Client: How does a small protein grip a surface where greasy side chains lie among charges of both signs? My target is a CENP-V/GFA domain-containing protein from Sphingomonadales.

Its sequence is: MPNASDSDNASAEEVALDGGCACGAVRYRLEEKPYDSGWCHCRVCQHISGAGGMVFTTVHLDRYRILAGEEHIGRFASTSFGTRSFCRTCGSPLTIHVRHQADEIDIAAGTLDDPEEIAPAFQLYTAEAPSWMPMMAFLPRYKALRPKTRGLDEGVTEAG

My starting minibinder, 63 residues long, is: MTEQQRADRAEADRLVDELLDLEERGIDDPANPEYFRVFVRLTELPGGYQLYFNRLQQVRAAR

The two are predicted to dock like this:
Amino acid sequence: MPNASDSDNASAEEVALDGGCACGAVRYRLEEKPYDSGWCHCRVCQHISGAGGMVFTTVHLDRYRILAGEEHIGRFASTSFGTRSFCRTCGSPLTIHVRHQADEIDIAAGTLDDPEEIAPAFQLYTAEAPSWMPMMAFLPRYKALRPKTRGLDEGVTEAG
Amino acid sequence: MTEQQRADRAEADRLVDELLDLEERGIDDPANPEYFRVFVRLTELPGGYQLYFNRLQQVRAAR
């Protein structure tokens, strides 16, 4: 249990979800309940993870705190709009920060100490998923991004 | 190289040019439907992401 309840600036929810890379060199804390948890099956996520996709969960950037190992964090500007972080020692992917979502950061949910703290609620880029990747029949599937993602009202295509 | 491989490569070249042109004009938000459509069509092709990344690195080095 976090000790944030003793702080003058304790959040109303007093949430602390810890996580880190496989080797333990990088440790982080999420200071709010994450939101917008989902699968991403885009080809970049496939190349980064070596799997058919990745589960991400989102927090506001000022609620994502590095507890240890900042010097072990590598960064990879994988596209013009996004930078991924990873552990330089063990290779664990940790985050993606998207320029057009500057106030938020997406966490690789498999790096949480307790991955049951979140559950994916949707599936993005499903047309990109390899045929051997099972899709969750009960979750919404989007060929692209969800409508109204990150405050963008127009032009966002949803999966059928 | 097969006809399909040749066609895929030609399509990837066209899509990279289109994507980089969009980015140069400031259209680089993945939520933008035109940007997203081009990006996904490119990355679905064999080697598409790598071609884009290599060209992006050239653009970055020129700045």

Consultant: The starting design lays its third helix along target residues Phe76 to Ser80. Its second helix faces the target's Val44, Tyr125 and Glu128, and a loop reaches the target's Arg99 and His100. Every structure and outcome here is predicted, not measured.

Client: Each step changes the parent, the best binder so far. With valine in place of Phe53, would it lose grip?

Consultant: Yes, its predicted grip loosens. Phe53 rests against target Phe76 and Ser78, which the shorter valine scarcely reaches.

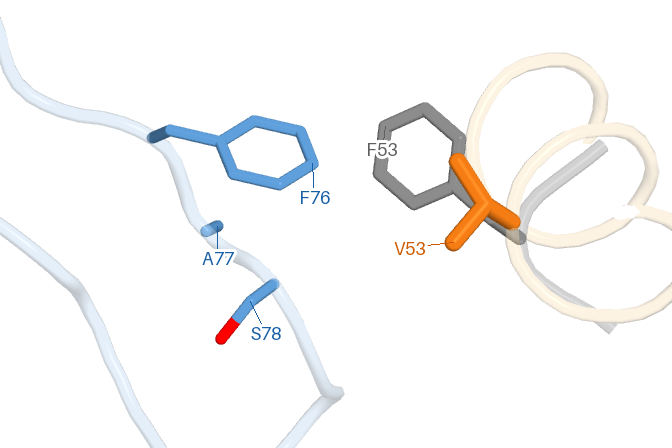
Valine in place of Phe53 near target Phe76 and Ser78, with the old side chain gray, the new one orange and target residues blue. Each close-up shows one of several predicted models, with close polar atoms joined by dashes; the text goes by what most predictions agree on, which may be fewer bonds.

Client: Would weaker binding be expected with serine in place of Asp29, leucine in place of Phe36 and histidine in place of Tyr49?

Consultant: Yes, weaker binding is predicted. Ser29 still touches target His100, while Leu36 trades target Tyr125 and Ala144 for Leu145. His49 keeps the hydrogen bond to the target's Ser78 backbone but loses the packing against that residue. No single change can be blamed.

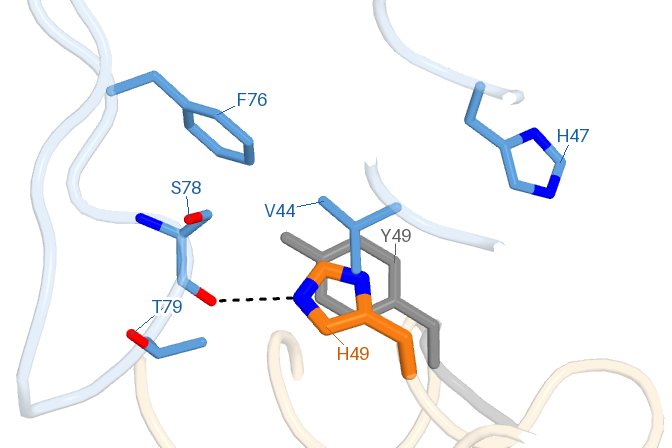
Histidine in place of Tyr49, near target Val44 and Ser78.

Client: Say we put threonine in place of Pro33, histidine in place of Glu44 and leucine in place of Tyr49. Gain, loss or no real change?

Consultant: A large predicted loss. In the parent, Pro33 grazes target Glu154, Glu44 sits by the like-charged target Glu128, and Tyr49 holds target Val44 and Ser78. The variant cannot be placed reliably, so its contacts are unknown.

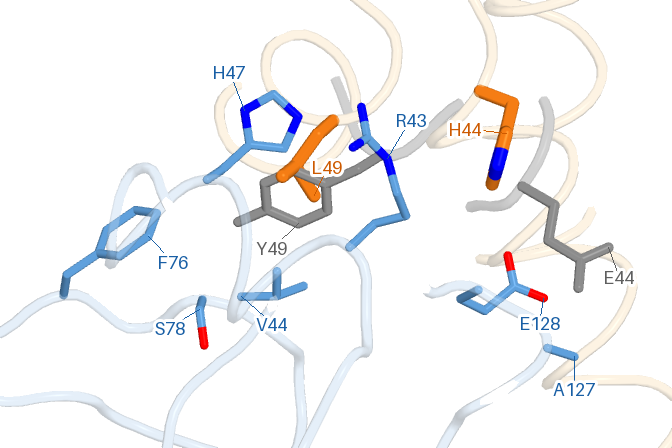
Leucine in place of Tyr49 and histidine in place of Glu44, near target Val44, Ser78 and Glu128.

Client: Would ordering lysine in place of Glu23, arginine in place of Ala31 and tyrosine in place of Phe36 give me a better binder?

Consultant: No, a far worse one is predicted, with no trustworthy binding arrangement. Glu23's hydrogen bond to target Ser80 and Phe36's packing against target Tyr125 are at stake, while Ala31 has little contact to lose. The effects cannot be separated.

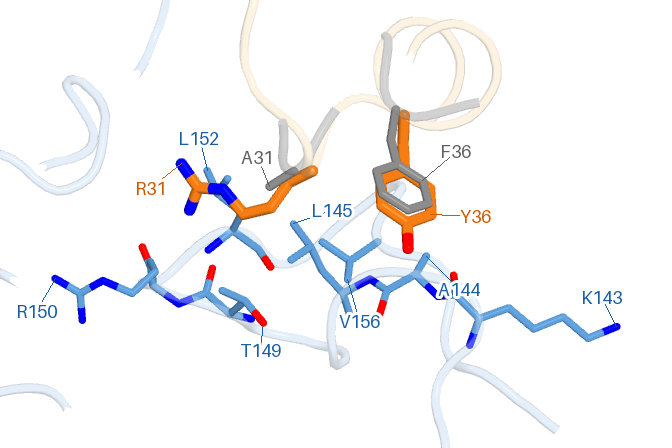
Tyrosine in place of Phe36 and arginine in place of Ala31, overlaid on the parent's pose near target Ala144, Leu145 and Leu152.

Client: With tryptophan in place of Phe39, leucine in place of Tyr49 and phenylalanine in place of Leu56, would the binder lose grip?

Consultant: Yes, its modelled grip loosens sharply. The original residues cover target Val44 and Ser78 through Ser80. The replacements, though all hydrophobic, yield no convincing fit.

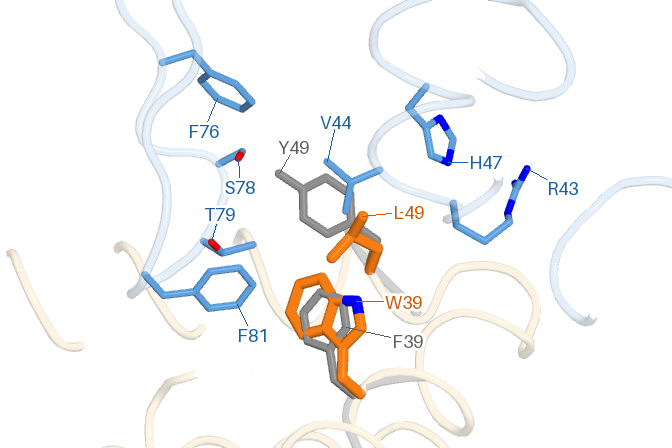
Leucine in place of Tyr49 and tryptophan in place of Phe39, overlaid on the parent's pose near target Val44, Ser78 and Thr79.

Client: Is weaker binding expected from leucine in place of Tyr49 alone?

Consultant: Yes, much weaker binding is predicted, and the docking is again uncertain. Tyrosine both packs against the target and hydrogen bonds to its Ser78 backbone. Leucine has neither ring nor hydroxyl, which could be enough to explain both earlier losses involving this change.

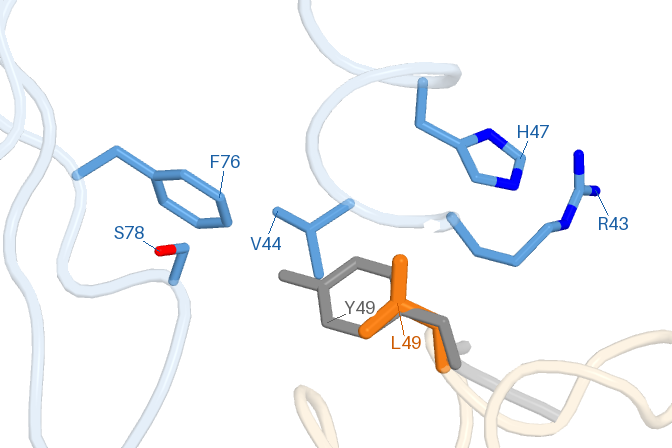
Leucine in place of Tyr49, near target Val44, His47 and Ser78.

Client: Say we engineer leucine in place of Tyr52. Gain, loss or neither?

Consultant: A large computed loss. Tyr52 lies against target Thr79 and hydrogen bonds to the Ser80 backbone, whereas the variant has no dependable placement. This tyrosine probably also serves as a combined greasy and polar anchor.

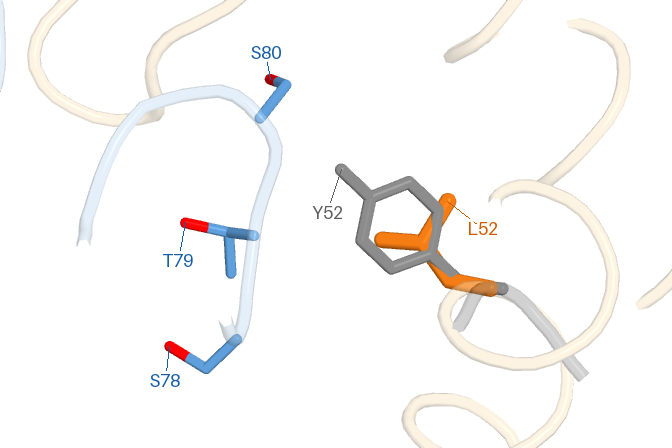
Leucine in place of Tyr52, overlaid on the parent's pose near target Thr79 and Ser80.

Client: Would threonine in place of Asp29 and arginine in place of Thr43 give me a better binder?

Consultant: Yes, a better one is predicted, and it becomes the parent. Binder Arg43 forms a salt bridge with target Glu128, where threonine offered a hydrogen bond. Thr29 keeps target His100 and adds Phe81, and neighboring binder residues Pro30 and Ala31 also meet His100. The charge pairing is a plausible cause, but neither change is isolated.

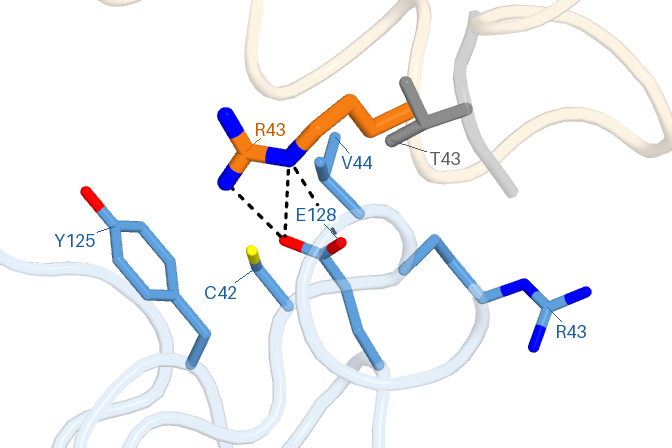
Arginine in place of binder Thr43, near target Arg43, Val44 and Glu128.

Client: With valine in place of Thr29 and tyrosine in place of Arg43, would this parent lose grip?

Consultant: Yes, its predicted grip loosens greatly. Tyr43 touches target Val44 but gives up the Glu128 salt bridge, and Val29 keeps target His100 but loses Phe81. Either loss may matter.

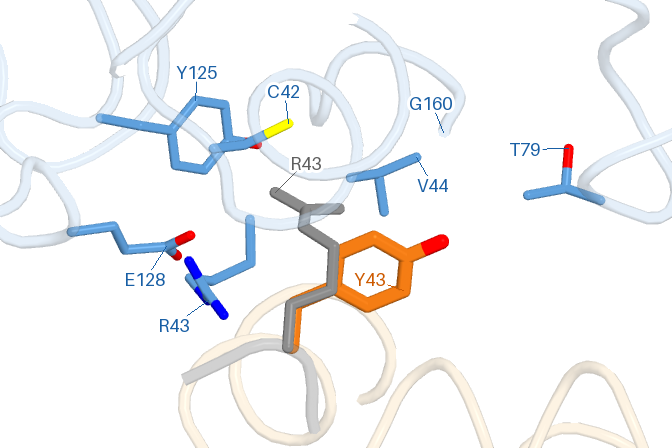
Tyrosine in place of binder Arg43, near target Val44 and Glu128.

Client: Would weaker binding be expected with glutamate in place of Asp28, glycine in place of Ala31 and methionine in place of Phe53?

Consultant: Yes, far weaker binding is predicted, and no credible complex emerges. In the parent, Asp28 pairs with target Arg99, Ala31 touches target His100, and Phe53 covers target Phe76. A longer acid, a looser loop and a missing ring might each contribute.

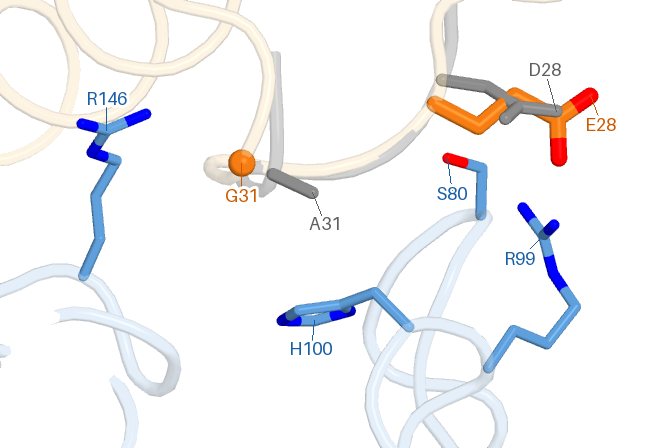
Glycine in place of Ala31 and glutamate in place of Asp28, overlaid on the parent's pose near target Arg99 and His100.

Client: Say we put only threonine in place of Pro33. Gain, loss or no real change?

Consultant: No real change is predicted, so the parent stays. Neither residue makes lasting contact with the target.

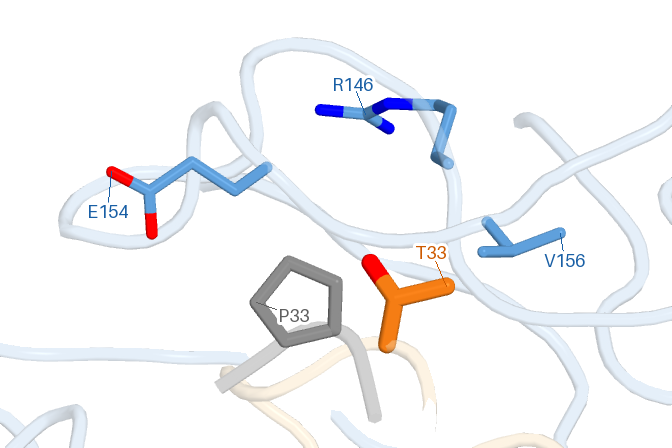
Threonine in place of Pro33, with target Arg146, Glu154 and Val156.

Client: Would ordering serine in place of Thr29, leucine in place of Ala31 and phenylalanine in place of Arg43 improve my binder?

Consultant: No, it is expected to be far worse. Leu31 adds contact with target Leu152, but Ser29 only brushes target His100. Phe43 lies against the target's Arg43 and Val44, leaving Glu128 without its salt bridge. That again suggests a ring is a poor substitute for the charge, though other changes accompany it both times.

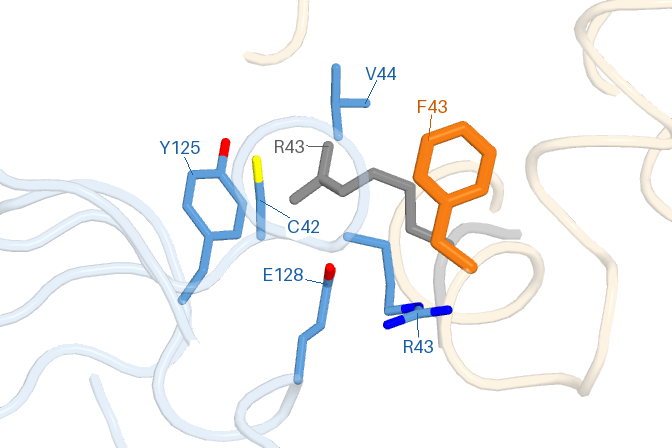
Phenylalanine in place of binder Arg43, near target Arg43, Val44 and Glu128.

Client: With aspartate in place of Phe36, would the binder lose grip?

Consultant: No, its predicted grip tightens, making this the new parent. Phe36 packs against target Tyr125, Ala144 and Leu145. Aspartate still touches Tyr125 and hydrogen bonds to both it and the Leu145 backbone. This spot seems to suit a small polar group better than a bulky ring.

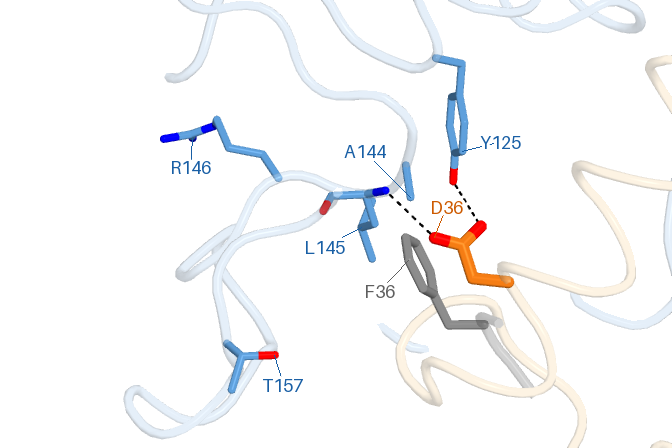
Aspartate in place of Phe36, near target Tyr125, Ala144 and Leu145.

Client: Is weaker binding expected with aspartate in place of Thr29, threonine in place of Pro33 and glycine in place of Asp36?

Consultant: No, better binding is predicted, and all three carry forward. The restored Asp29 now forms a salt bridge with target Arg150, and binder Asp28 gains hydrogen bonds to target Ser80 and His100. Thr33 merely grazes target Asp153, and Gly36 makes no steady contact. The loop's gains may outweigh Asp36's lost bonds, or shedding bulk at position 36 may matter more than those bonds do.

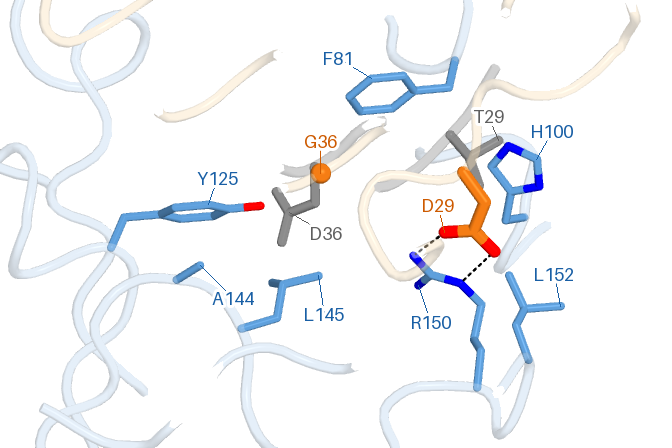
Aspartate in place of Thr29 and glycine in place of Asp36, near target His100, Tyr125 and Arg150.

Client: Say we engineer asparagine in place of Pro30. Gain, loss or neither?

Consultant: A predicted loss. Asparagine keeps proline's contacts with target Phe81 and Leu145 and adds hydrogen bonds to Tyr125 and Arg150, while binder Asp28 loses its bond to target Ser80. The contacts don't readily explain the result; perhaps proline's rigidity steadies the loop.

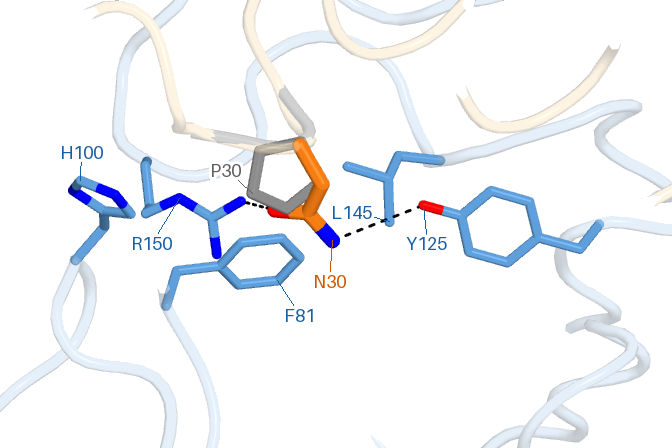
Asparagine in place of Pro30, near target Phe81, Tyr125 and Arg150.

Client: Would tyrosine in place of Val40 and arginine in place of Gln50 give me a better binder?

Consultant: No, a far worse one is predicted. Val40 touches target Tyr125 and Glu128, and the larger tyrosine trades Tyr125 for Ala127. Arg50 loses glutamine's hydrogen bond to target His47. Either change could be responsible.

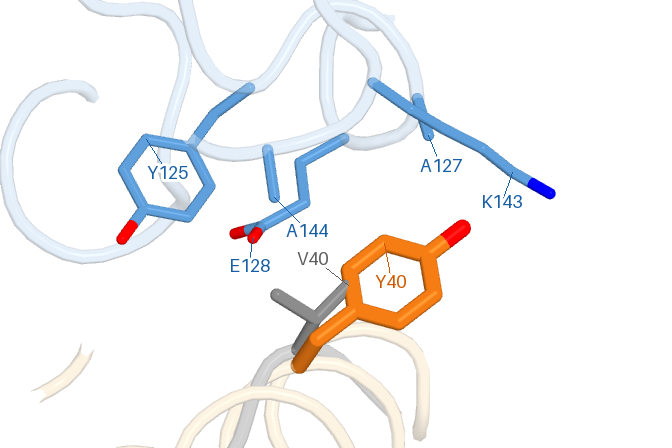
Tyrosine in place of Val40, near target Tyr125, Ala127 and Glu128.

Client: Which design comes out best?

Consultant: The one with threonine in place of Pro33, glycine in place of Phe36 and arginine in place of Thr43. It is predicted to bind far better than the start, with a confidently modelled interface.

Its sequence is: MTEQQRADRAEADRLVDELLDLEERGIDDPANTEYGRVFVRLRELPGGYQLYFNRLQQVRAAR

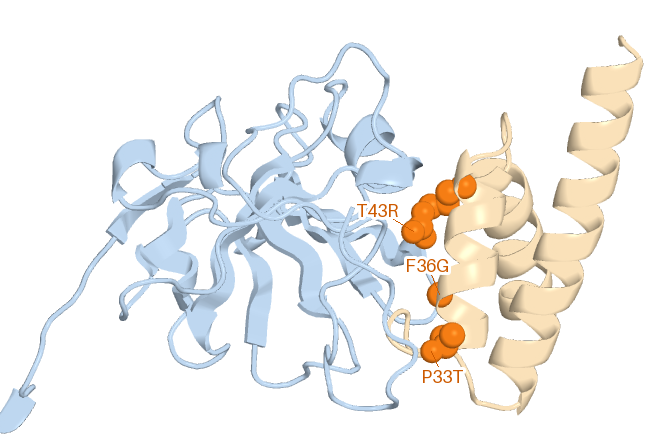
The final complex, with the target pale blue, the binder pale orange and side chains that differ from the start as orange spheres.

Client: So what does this target want?

Consultant: The predictions favor tyrosines at binder positions 49 and 52, packing against the target while bonding to its Ser78 and Ser80 backbone, and Phe53 covering target Phe76. They favor keeping Pro30 and a small residue at 36. Combined changes suggest, less firmly, keeping Val40 and Gln50 and matching charges: binder Arg43 to target Glu128, and binder Asp28 and Asp29 to target Arg99 and Arg150. They argue against leucine at either tyrosine, valine at 53, asparagine at 30 and, more tentatively, an aromatic ring at 43.